# Mutating a minibinder against a Crp/Fnr family regulator

The target is a bacterial Crp/Fnr family transcriptional regulator.

Target sequence: MGSTATNSSSDSHQPLSVPDILDTLQRGELWMINARRKNGLILRKPYHVDFAGPGAIIGGLFDKEVVDIIPVGSLSLLRPGQSSERQKAYLIRRQWVKLLKQITDKPIPEQRAQVILNQFENWFDLETAAQLSDETFALLIGVLPQTVRRVRNRVNRSEI

Starting binder: MTLKEFKKYLKENKYDEIFEEELEDGTSLIYAGKDTPMYLIEAEYNKKTGELVILDIIKFELLQ

Structure prediction before any mutation:
Amino acid sequence: MGSTATNSSSDSHQPLSVPDILDTLQRGELWMINARRKNGLILRKPYHVDFAGPGAIIGGLFDKEVVDIIPVGSLSLLRPGQSSERQKAYLIRRQWVKLLKQITDKPIPEQRAQVILNQFENWFDLETAAQLSDETFALLIGVLPQTVRRVRNRVNRSEI
Amino acid sequence: MTLKEFKKYLKENKYDEIFEEELEDGTSLIYAGKDTPMYLIEAEYNKKTGELVILDIIKFELLQ
């Protein structure tokens, strides 16, 4: 039994659950991904998937169509305060979008899978990247889950 | 550093200025970025003193 939407308890700044975070995004609320942590958020939308890494803005009209979220690492969200904080966080979100687009623009699906797996290991760590499903990575880069699975299995077997 | 020096640095390093936002105290935040390598730079400029300070350079690595 978790707290309802009330904020009157002594835990008013308790970390929100994933369903609560999703609800805030669907209402158009804004957050920033903590720039000082190796964390991020995968945002599923009806026809594509976005990724927001450290320092990025999430929410607002940009993310109102989100239907599901998957935290990466130990997700830490902050409220933007000043207009300049929002502007910086928006620019950072744009950088993450551009990086993902560089990956999705690659024409060969196995190449996309190799690059995204390497990127998540670099951005986070081996354990965090390994815990994300083949399906999740496949959605990010527009490939079949078996493409991701094949690349993961090749890496694990090719160590000599 | 001065604003002129900063603008020269941006040009020499192929940054594009994105926007500038003036704060309530009369200082400005200047944002510039480039794609190759993918960097975002934030600077604060105080037009009364002529001083510019780089507050942050965010660097992205894309493994090939």

All structures and binding outcomes here come from computed models of the complex, not from measurements.

## The sheet and its adjoining loops

What happens when the binder's Leu40, on strand 3, is mutated to Lys?

Predicted affinity falls, and the starting binder remains the working design. Leu40 rests against the target's Leu91, whereas the candidate cannot be placed reliably on the target. A charged side chain is probably a poor partner for this nonpolar spot on the helix.

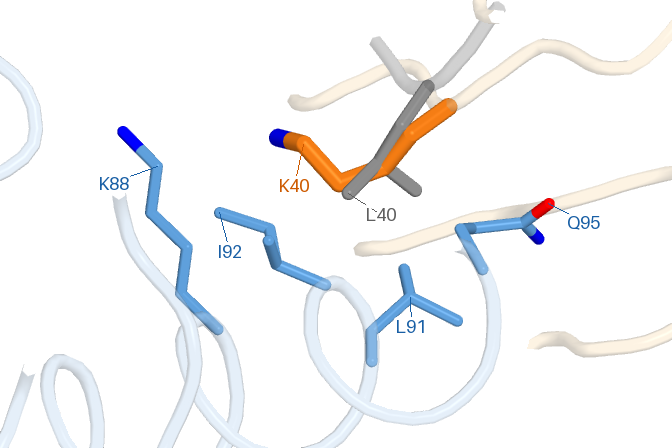
Leu40 to Lys, with the old side chain in gray, the new one in orange, and target residues Lys88, Leu91, Ile92 and Gln95 in blue. These views use one predicted model apiece and draw its polar contacts as dashes; some don't hold up in repeat predictions, and the text doesn't count them.

How does the binder fare with Tyr31 to Ala on strand 2 and Glu61 to Arg in the C-terminal loop?

Predicted affinity falls sharply, so neither is kept. Tyr31 lies against target Lys88 and Leu91, and the backbone of Glu61 hydrogen-bonds to target Trp123. The candidate has no dependable binding mode. Losing the ring plausibly leaves a gap, although the charge reversal could also contribute.

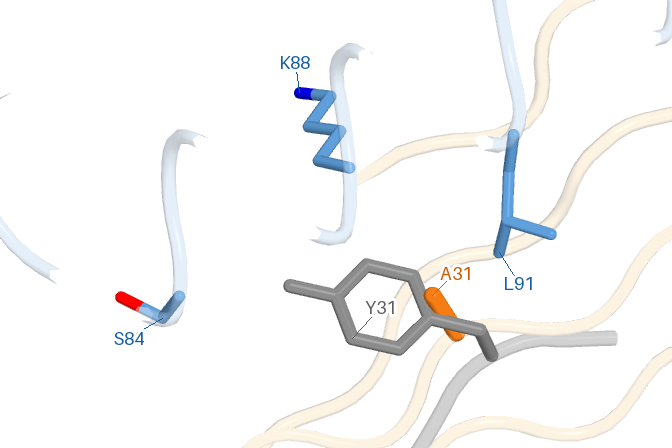
Tyr31 to Ala, beside target Ser84, Lys88 and Leu91.

What about two loop mutations, Asp35 to Tyr and Phe60 to Leu?

The pair brings a large fall in predicted affinity and is dropped. Asp35 forms a salt bridge with target Lys98, while Phe60 sits against target Gln95 and Trp96. No convincing complex emerges for the candidate. Tyrosine lacks the negative charge and leucine the broad aromatic face, and either loss might matter.

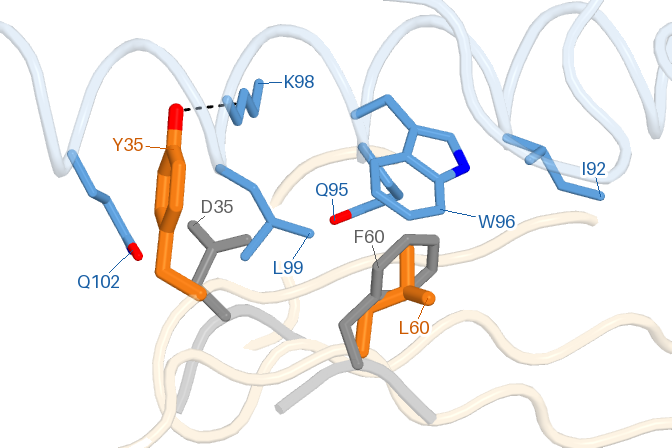
Asp35 to Tyr and Phe60 to Leu, near target Gln95, Trp96 and Lys98.

Does Met38 to Leu, in the loop between strands 2 and 3, make a difference?

Yes, predicted affinity rises, and Leu38 enters the working design. It meets the same target residues as methionine, Gln95, Lys98 and Leu99, and the binder's Leu40 now reaches Gln95 too. Leucine may fit this site more snugly, with less flexibility to give up on binding.

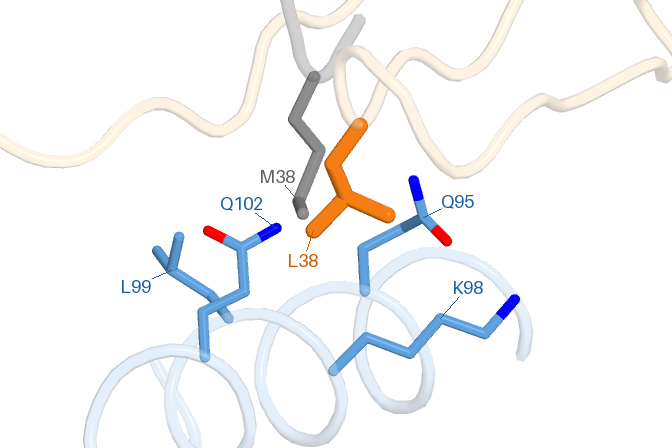
Met38 to Leu, among target Gln95, Lys98, Leu99 and Gln102.

What comes of pairing Tyr31 to Glu with Leu62 to Asn in the C-terminal loop?

Predicted affinity falls steeply, leaving the working design as it is. Tyr31 covers target Lys88 and Leu91, and Leu62 occupies a largely nonpolar target patch of Leu99, Ile103, Val115 and Gln119. The candidate's placement is uncertain, but both mutations put polar groups where hydrophobic packing probably helps.

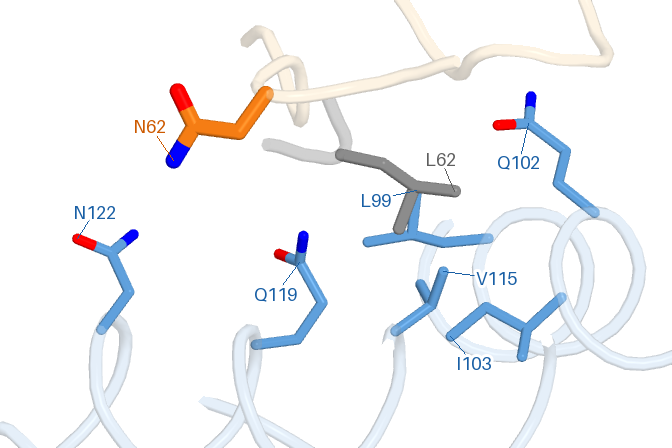
Leu62 to Asn, overlaid on the earlier pose near target Leu99, Ile103, Val115 and Gln119.

And if the loop neighbours change together, Phe60 to Gln and Glu61 to Leu?

There is a large fall in predicted affinity, and both are discarded. In the working design Phe60 nestles among target Ile92, Gln95, Trp96 and Leu99, while Glu61 only grazes Leu99 and Gln119. The candidate finds no reliable pose. A leucine next door apparently cannot make up for the missing ring, though the separate effects are unknown.

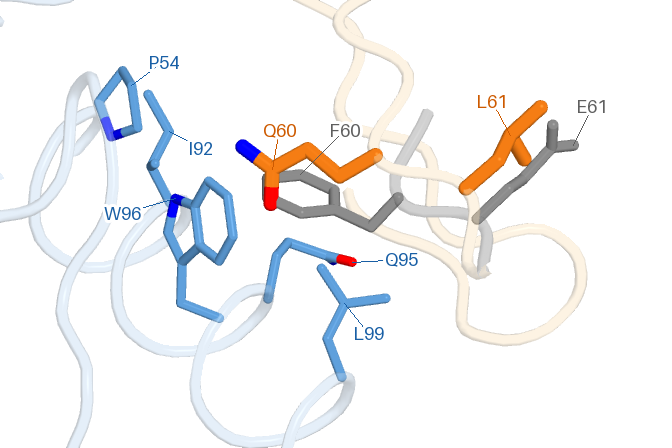
Phe60 to Gln and Glu61 to Leu, by target Ile92, Gln95, Trp96 and Leu99.

How does Leu38 to Phe compare?

Predicted affinity falls a long way, so Leu38 stays. Where leucine touches target Gln95, Lys98 and Leu99, phenylalanine keeps only Gln95. Elsewhere, the binder's Tyr31 loses target Leu91, its Leu40 loses Gln95, and its Glu21 moves a hydrogen bond from Ser83 to the backbone of Ser84. Since methionine and leucine both fit, the ring seems too bulky or rigid for the site.

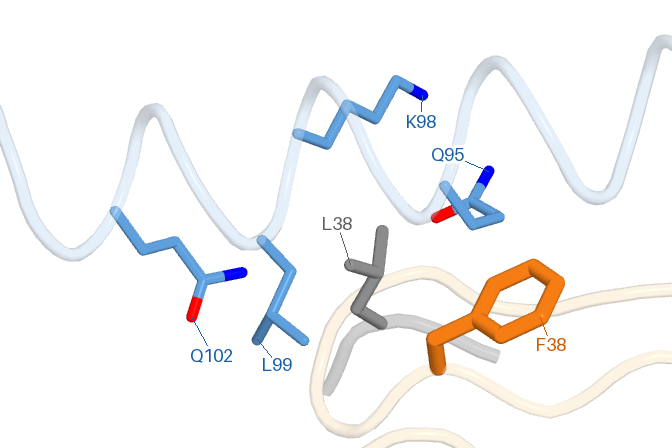
Leu38 to Phe, with target Gln95, Lys98, Leu99 and Gln102.

What follows from Leu40 to Ile together with Phe60 to Glu?

Predicted affinity falls heavily, and the candidate is set aside. Leu40 contacts target Leu91 and Gln95, and Phe60 the surface around target Trp96, but the new side chains cannot be positioned with confidence. A carboxylate on that mostly hydrophobic surface is the likelier problem, although isoleucine's different branching may also count.

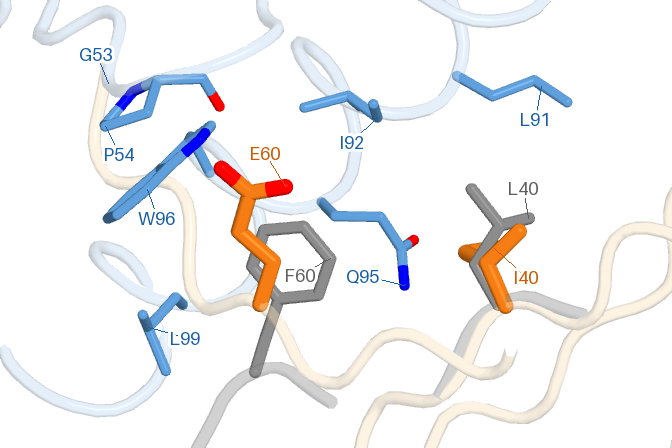
Leu40 to Ile and Phe60 to Glu, overlaid on the earlier pose beside target Leu91, Ile92, Gln95 and Trp96.

## The C-terminal loop and strand 4

What does Leu63 to Pro do, near the binder's C-terminus?

Predicted affinity holds about steady, and the working design keeps Leu63. Leucine touches target Asn118, Gln119 and Asn122 and makes a backbone hydrogen bond to Gln119, while proline has no lasting contact. The binder's Asp56 also loses its salt bridge to target Lys88. However, the backbone of binder Phe60 gains hydrogen bonds to target Gln119 and Trp123, which may offset the losses.

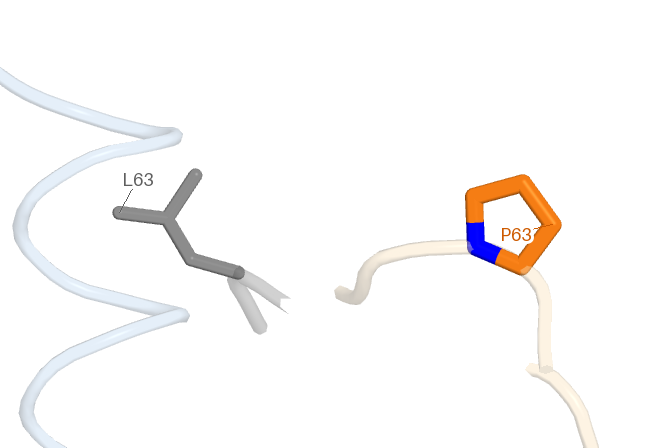
Leu63 to Pro, with the old binder overlaid on the new pose and no target residue close enough to draw.

How about Asp56 to Trp on strand 4, combined with Phe60 to Leu?

Predicted affinity falls sharply, and neither is carried forward. Trp56 leans on target Lys88 but cannot form aspartate's salt bridge. Leu60 retains target Gln95, Trp96 and Leu99 yet no longer reaches Ile92. The binder's Tyr31 and Glu42 also lose their packing against Lys88. Crowding around that lysine, the lost charge and the smaller side chain at 60 could all contribute.

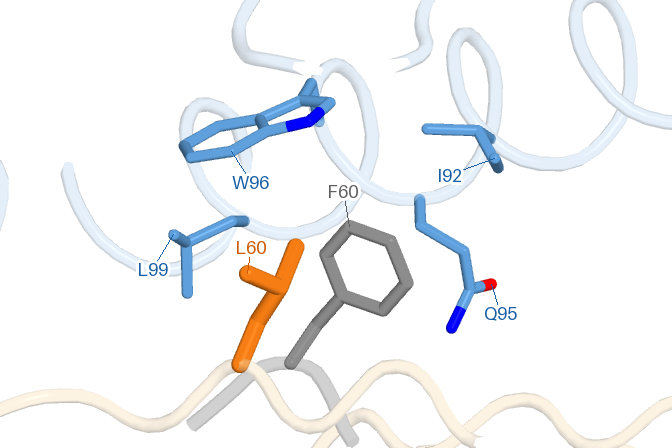
Phe60 to Leu, facing target Ile92, Gln95, Trp96 and Leu99.

What is the effect of Leu62 to His alongside Leu63 to Ile?

Predicted affinity rises, and both join the working design. His62 leaves the target's Leu99, Ile103 and Val115, instead touching Asn122 and hydrogen-bonding through its backbone to Gln119. Ile63 gives up leucine's contacts around Gln119 and makes no steady new ones. Meanwhile, the backbone of binder Phe60 bonds to target Trp123, and binder Glu61 settles against target Leu99. The rearranged loop may sit better, but with so much lost, the contacts do not clearly explain the gain.

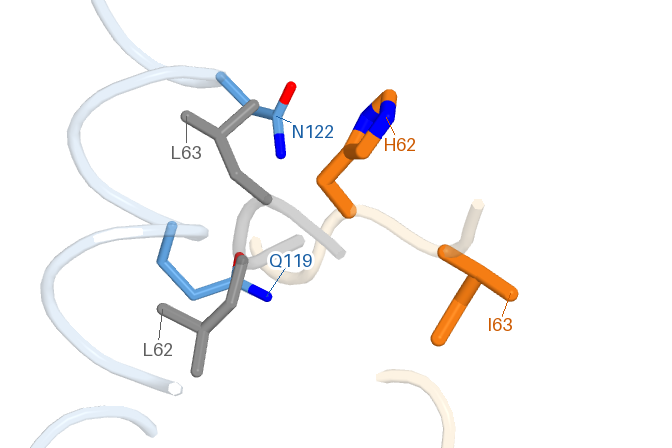
Leu62 to His and Leu63 to Ile near target Gln119 and Asn122, with the old binder overlaid on the new pose.

## Along the target helix, from strand 1 to the loops

Where do Glu21 to Leu on strand 1 and Tyr31 to Met lead?

They lead to a steep fall in predicted affinity and are not kept. Glu21 lies against target Ser84, and Tyr31 against target Lys88 and Leu91. The candidate yields no trustworthy complex. Leucine may suit the polar surroundings poorly, or flexible methionine may be no substitute for a flat ring.

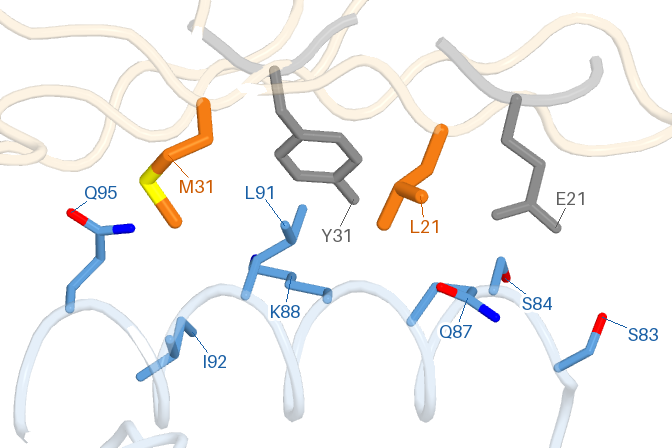
Glu21 to Leu and Tyr31 to Met, overlaid on the earlier pose near target Ser83, Ser84, Lys88 and Leu91.

What if Glu42 to Leu, on strand 3, accompanies the reversion His62 to Leu?

Predicted affinity falls greatly, so Glu42 and His62 remain. Leu42 still touches target Lys88, but the salt bridge is gone. The binder shifts, and Leu62 trades histidine's contacts for packing against target Leu99, Gln102, Ile103 and Gln119, while binder Phe60 loses its backbone bond to target Trp123. Either the lost charge or the shift might be responsible, even though binder Asp56 regains its bridge to Lys88.

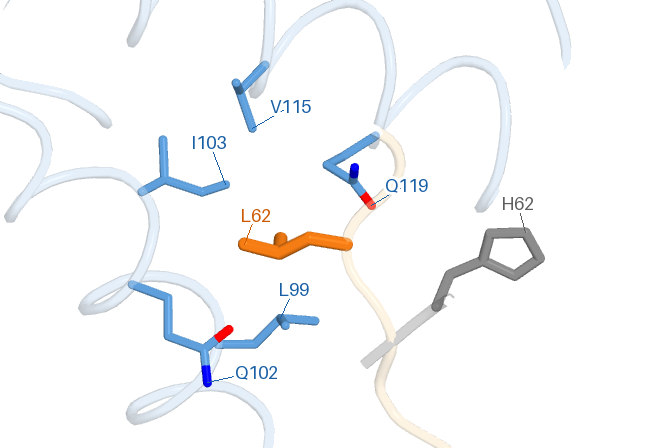
His62 to Leu by target Leu99, Gln102, Ile103 and Gln119, with the old binder overlaid on the new pose.

Does Phe19 to Asn, on strand 1, make a difference?

Predicted affinity hardly moves, and Phe19 is retained. The ring contacts target Gln87 and Leu91, whereas asparagine reaches only Leu91. This suggests that the aromatic ring and its contact with Gln87 add little.

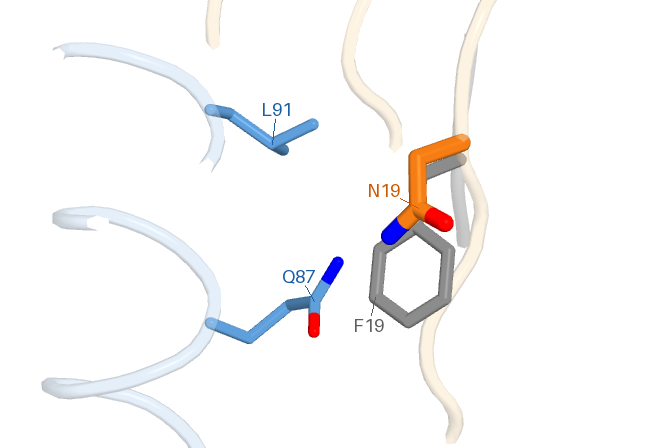
Phe19 to Asn, next to target Gln87 and Leu91.

How does the binder respond to Gly33 to Leu on strand 2 with Glu61 to Pro?

Its predicted affinity rises, making this candidate the working design. Gly33 has no steady contact, but Leu33 reaches target Leu91 and Gln95. Pro61 keeps glutamate's contact with target Leu99 and adds Trp96 and Trp123. The pose shifts, and binder Glu17 gains salt bridges to target Arg94 and Lys98, although binder Phe60 loses its backbone bond to Trp123. Leucine plausibly fills a gap while proline stiffens the loop against the tryptophans, but neither can be credited alone.

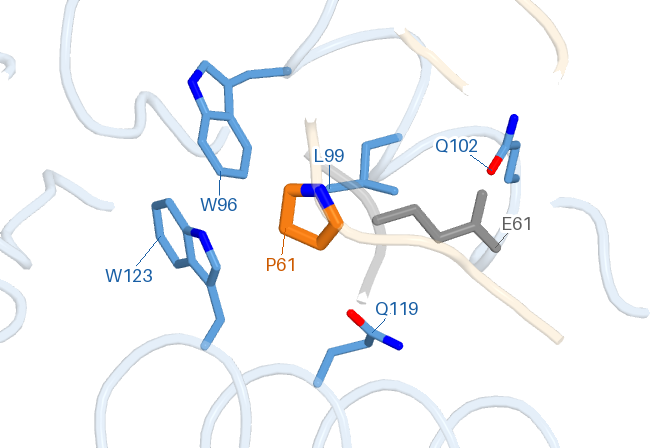
Glu61 to Pro, among target Trp96, Leu99 and Trp123.

What results from Glu17 to Trp on strand 1 plus Ile63 to Glu?

Predicted affinity falls far below that of the working design, which stands. Glu17 pairs with target Arg94 and Lys98, and Ile63 by now occupies the target patch of Leu99, Ile103, Val115 and Gln119. The candidate has no well-defined placement. Removing a matched charge and adding one at a hydrophobic site are both likely to be costly.

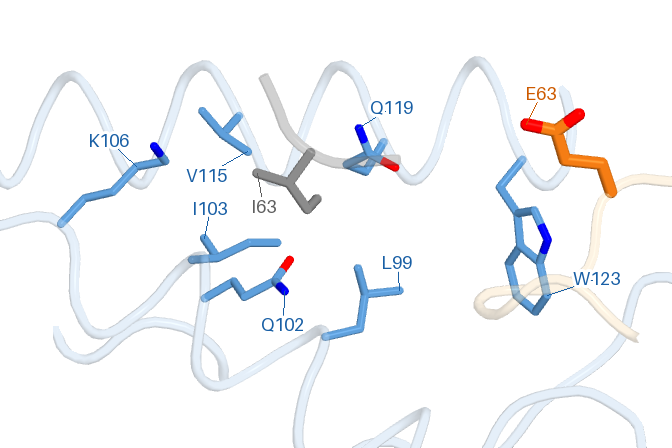
Ile63 to Glu, overlaid on the earlier pose near target Leu99, Ile103, Val115 and Gln119.

What about Leu38 to Ser with Ile63 to Val?

Predicted affinity is essentially unchanged, and the pair is not adopted. Ser38 exchanges leucine's packing against target Lys98 and Leu99 for a hydrogen bond to Gln95. Binder Asp35 also gains a bond to Gln95, while the backbone of binder Tyr39 loses one. Val63 keeps target Leu99 and Ile103 and adds Gln102, but misses Val115 and Gln119. The new polar contacts may balance the reduced packing.

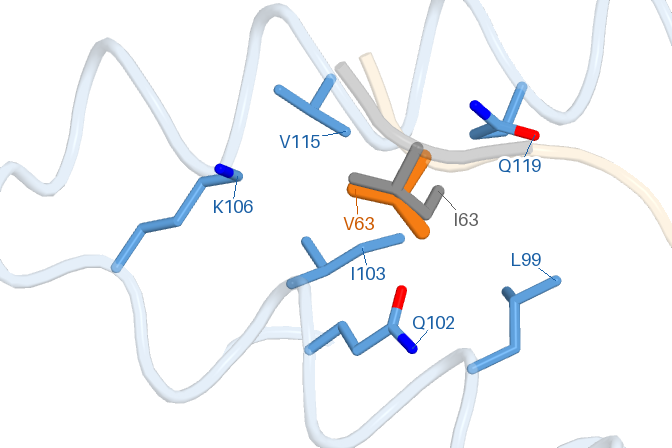
Ile63 to Val, beside target Leu99, Gln102, Ile103 and Val115.

What happens with Glu21 to Ser and, on strand 3, Glu44 to Arg?

Predicted affinity stays about level, so the working design is unaltered. Glu21 touches target Ser83 and Ser84 and hydrogen-bonds to Ser83, whereas Ser21 bonds to Gln87. Position 44 makes no steady contact with either side chain. One hydrogen bond seems to stand in for another.

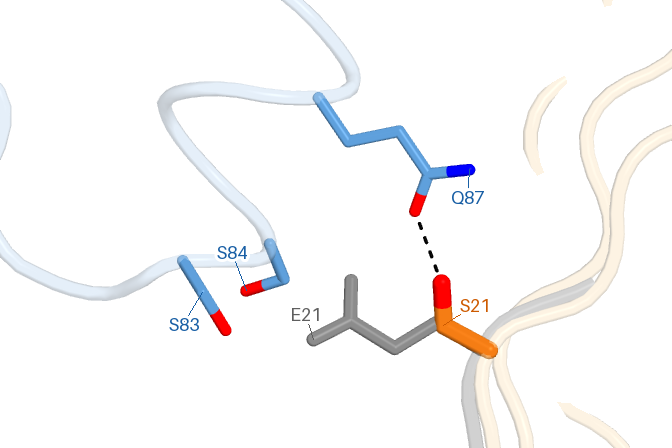
Glu21 to Ser, near target Ser83, Ser84 and Gln87.

## The whole interface

The best design carries Gly33 to Leu, Met38 to Leu, Glu61 to Pro, Leu62 to His and Leu63 to Ile. Its predicted affinity is far above that of the starting binder, and its interface is modelled with confidence.

Final binder: MTLKEFKKYLKENKYDEIFEEELEDGTSLIYALKDTPLYLIEAEYNKKTGELVILDIIKFPHIQ

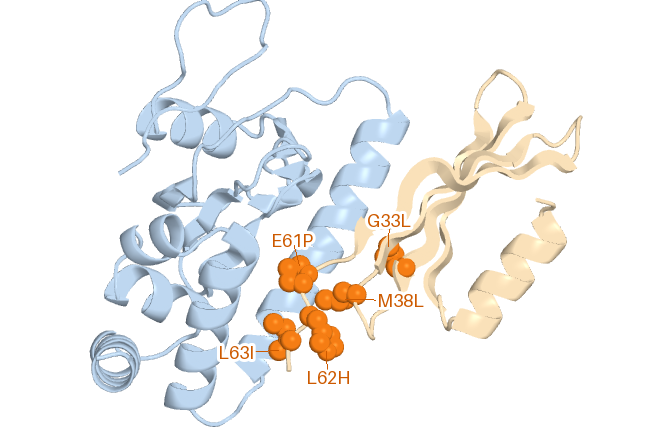
The final complex, with the target in pale blue, the binder in pale orange, and side chains that differ from the start as orange spheres.

What does this target want from a binder?

The predictions favor hydrophobic cover for the target's Leu91, Ile92, Trp96 and Leu99, supplied by binder Tyr31, Leu33, Leu38, Leu40, Phe60 and Pro61. Aromatic rings at 31 and 60 look worth keeping: every candidate replacing one fares far worse, though each also carries another mutation. At 38, leucine is preferred to methionine, and serine is tolerated alongside Val63. In the C-terminal loop, the favored arrangement bonds the backbone of His62 to target Gln119 and sets an aliphatic side chain at 63 against target Leu99 and Ile103.

Around this core, the models favor acidic binder residues, with Glu42 and Asp56 facing target Lys88, Glu17 facing Arg94 and Lys98, and Asp35 facing Lys98. Binder positions 19, 21 and 44 appear to accept the polar substitutions tried. The clearest things to avoid are lysine at 40 and phenylalanine at 38. Paired mutations also argue against polar side chains at 60, a negative charge at 63, and exchanging the salt-bridging acids for hydrophobic residues.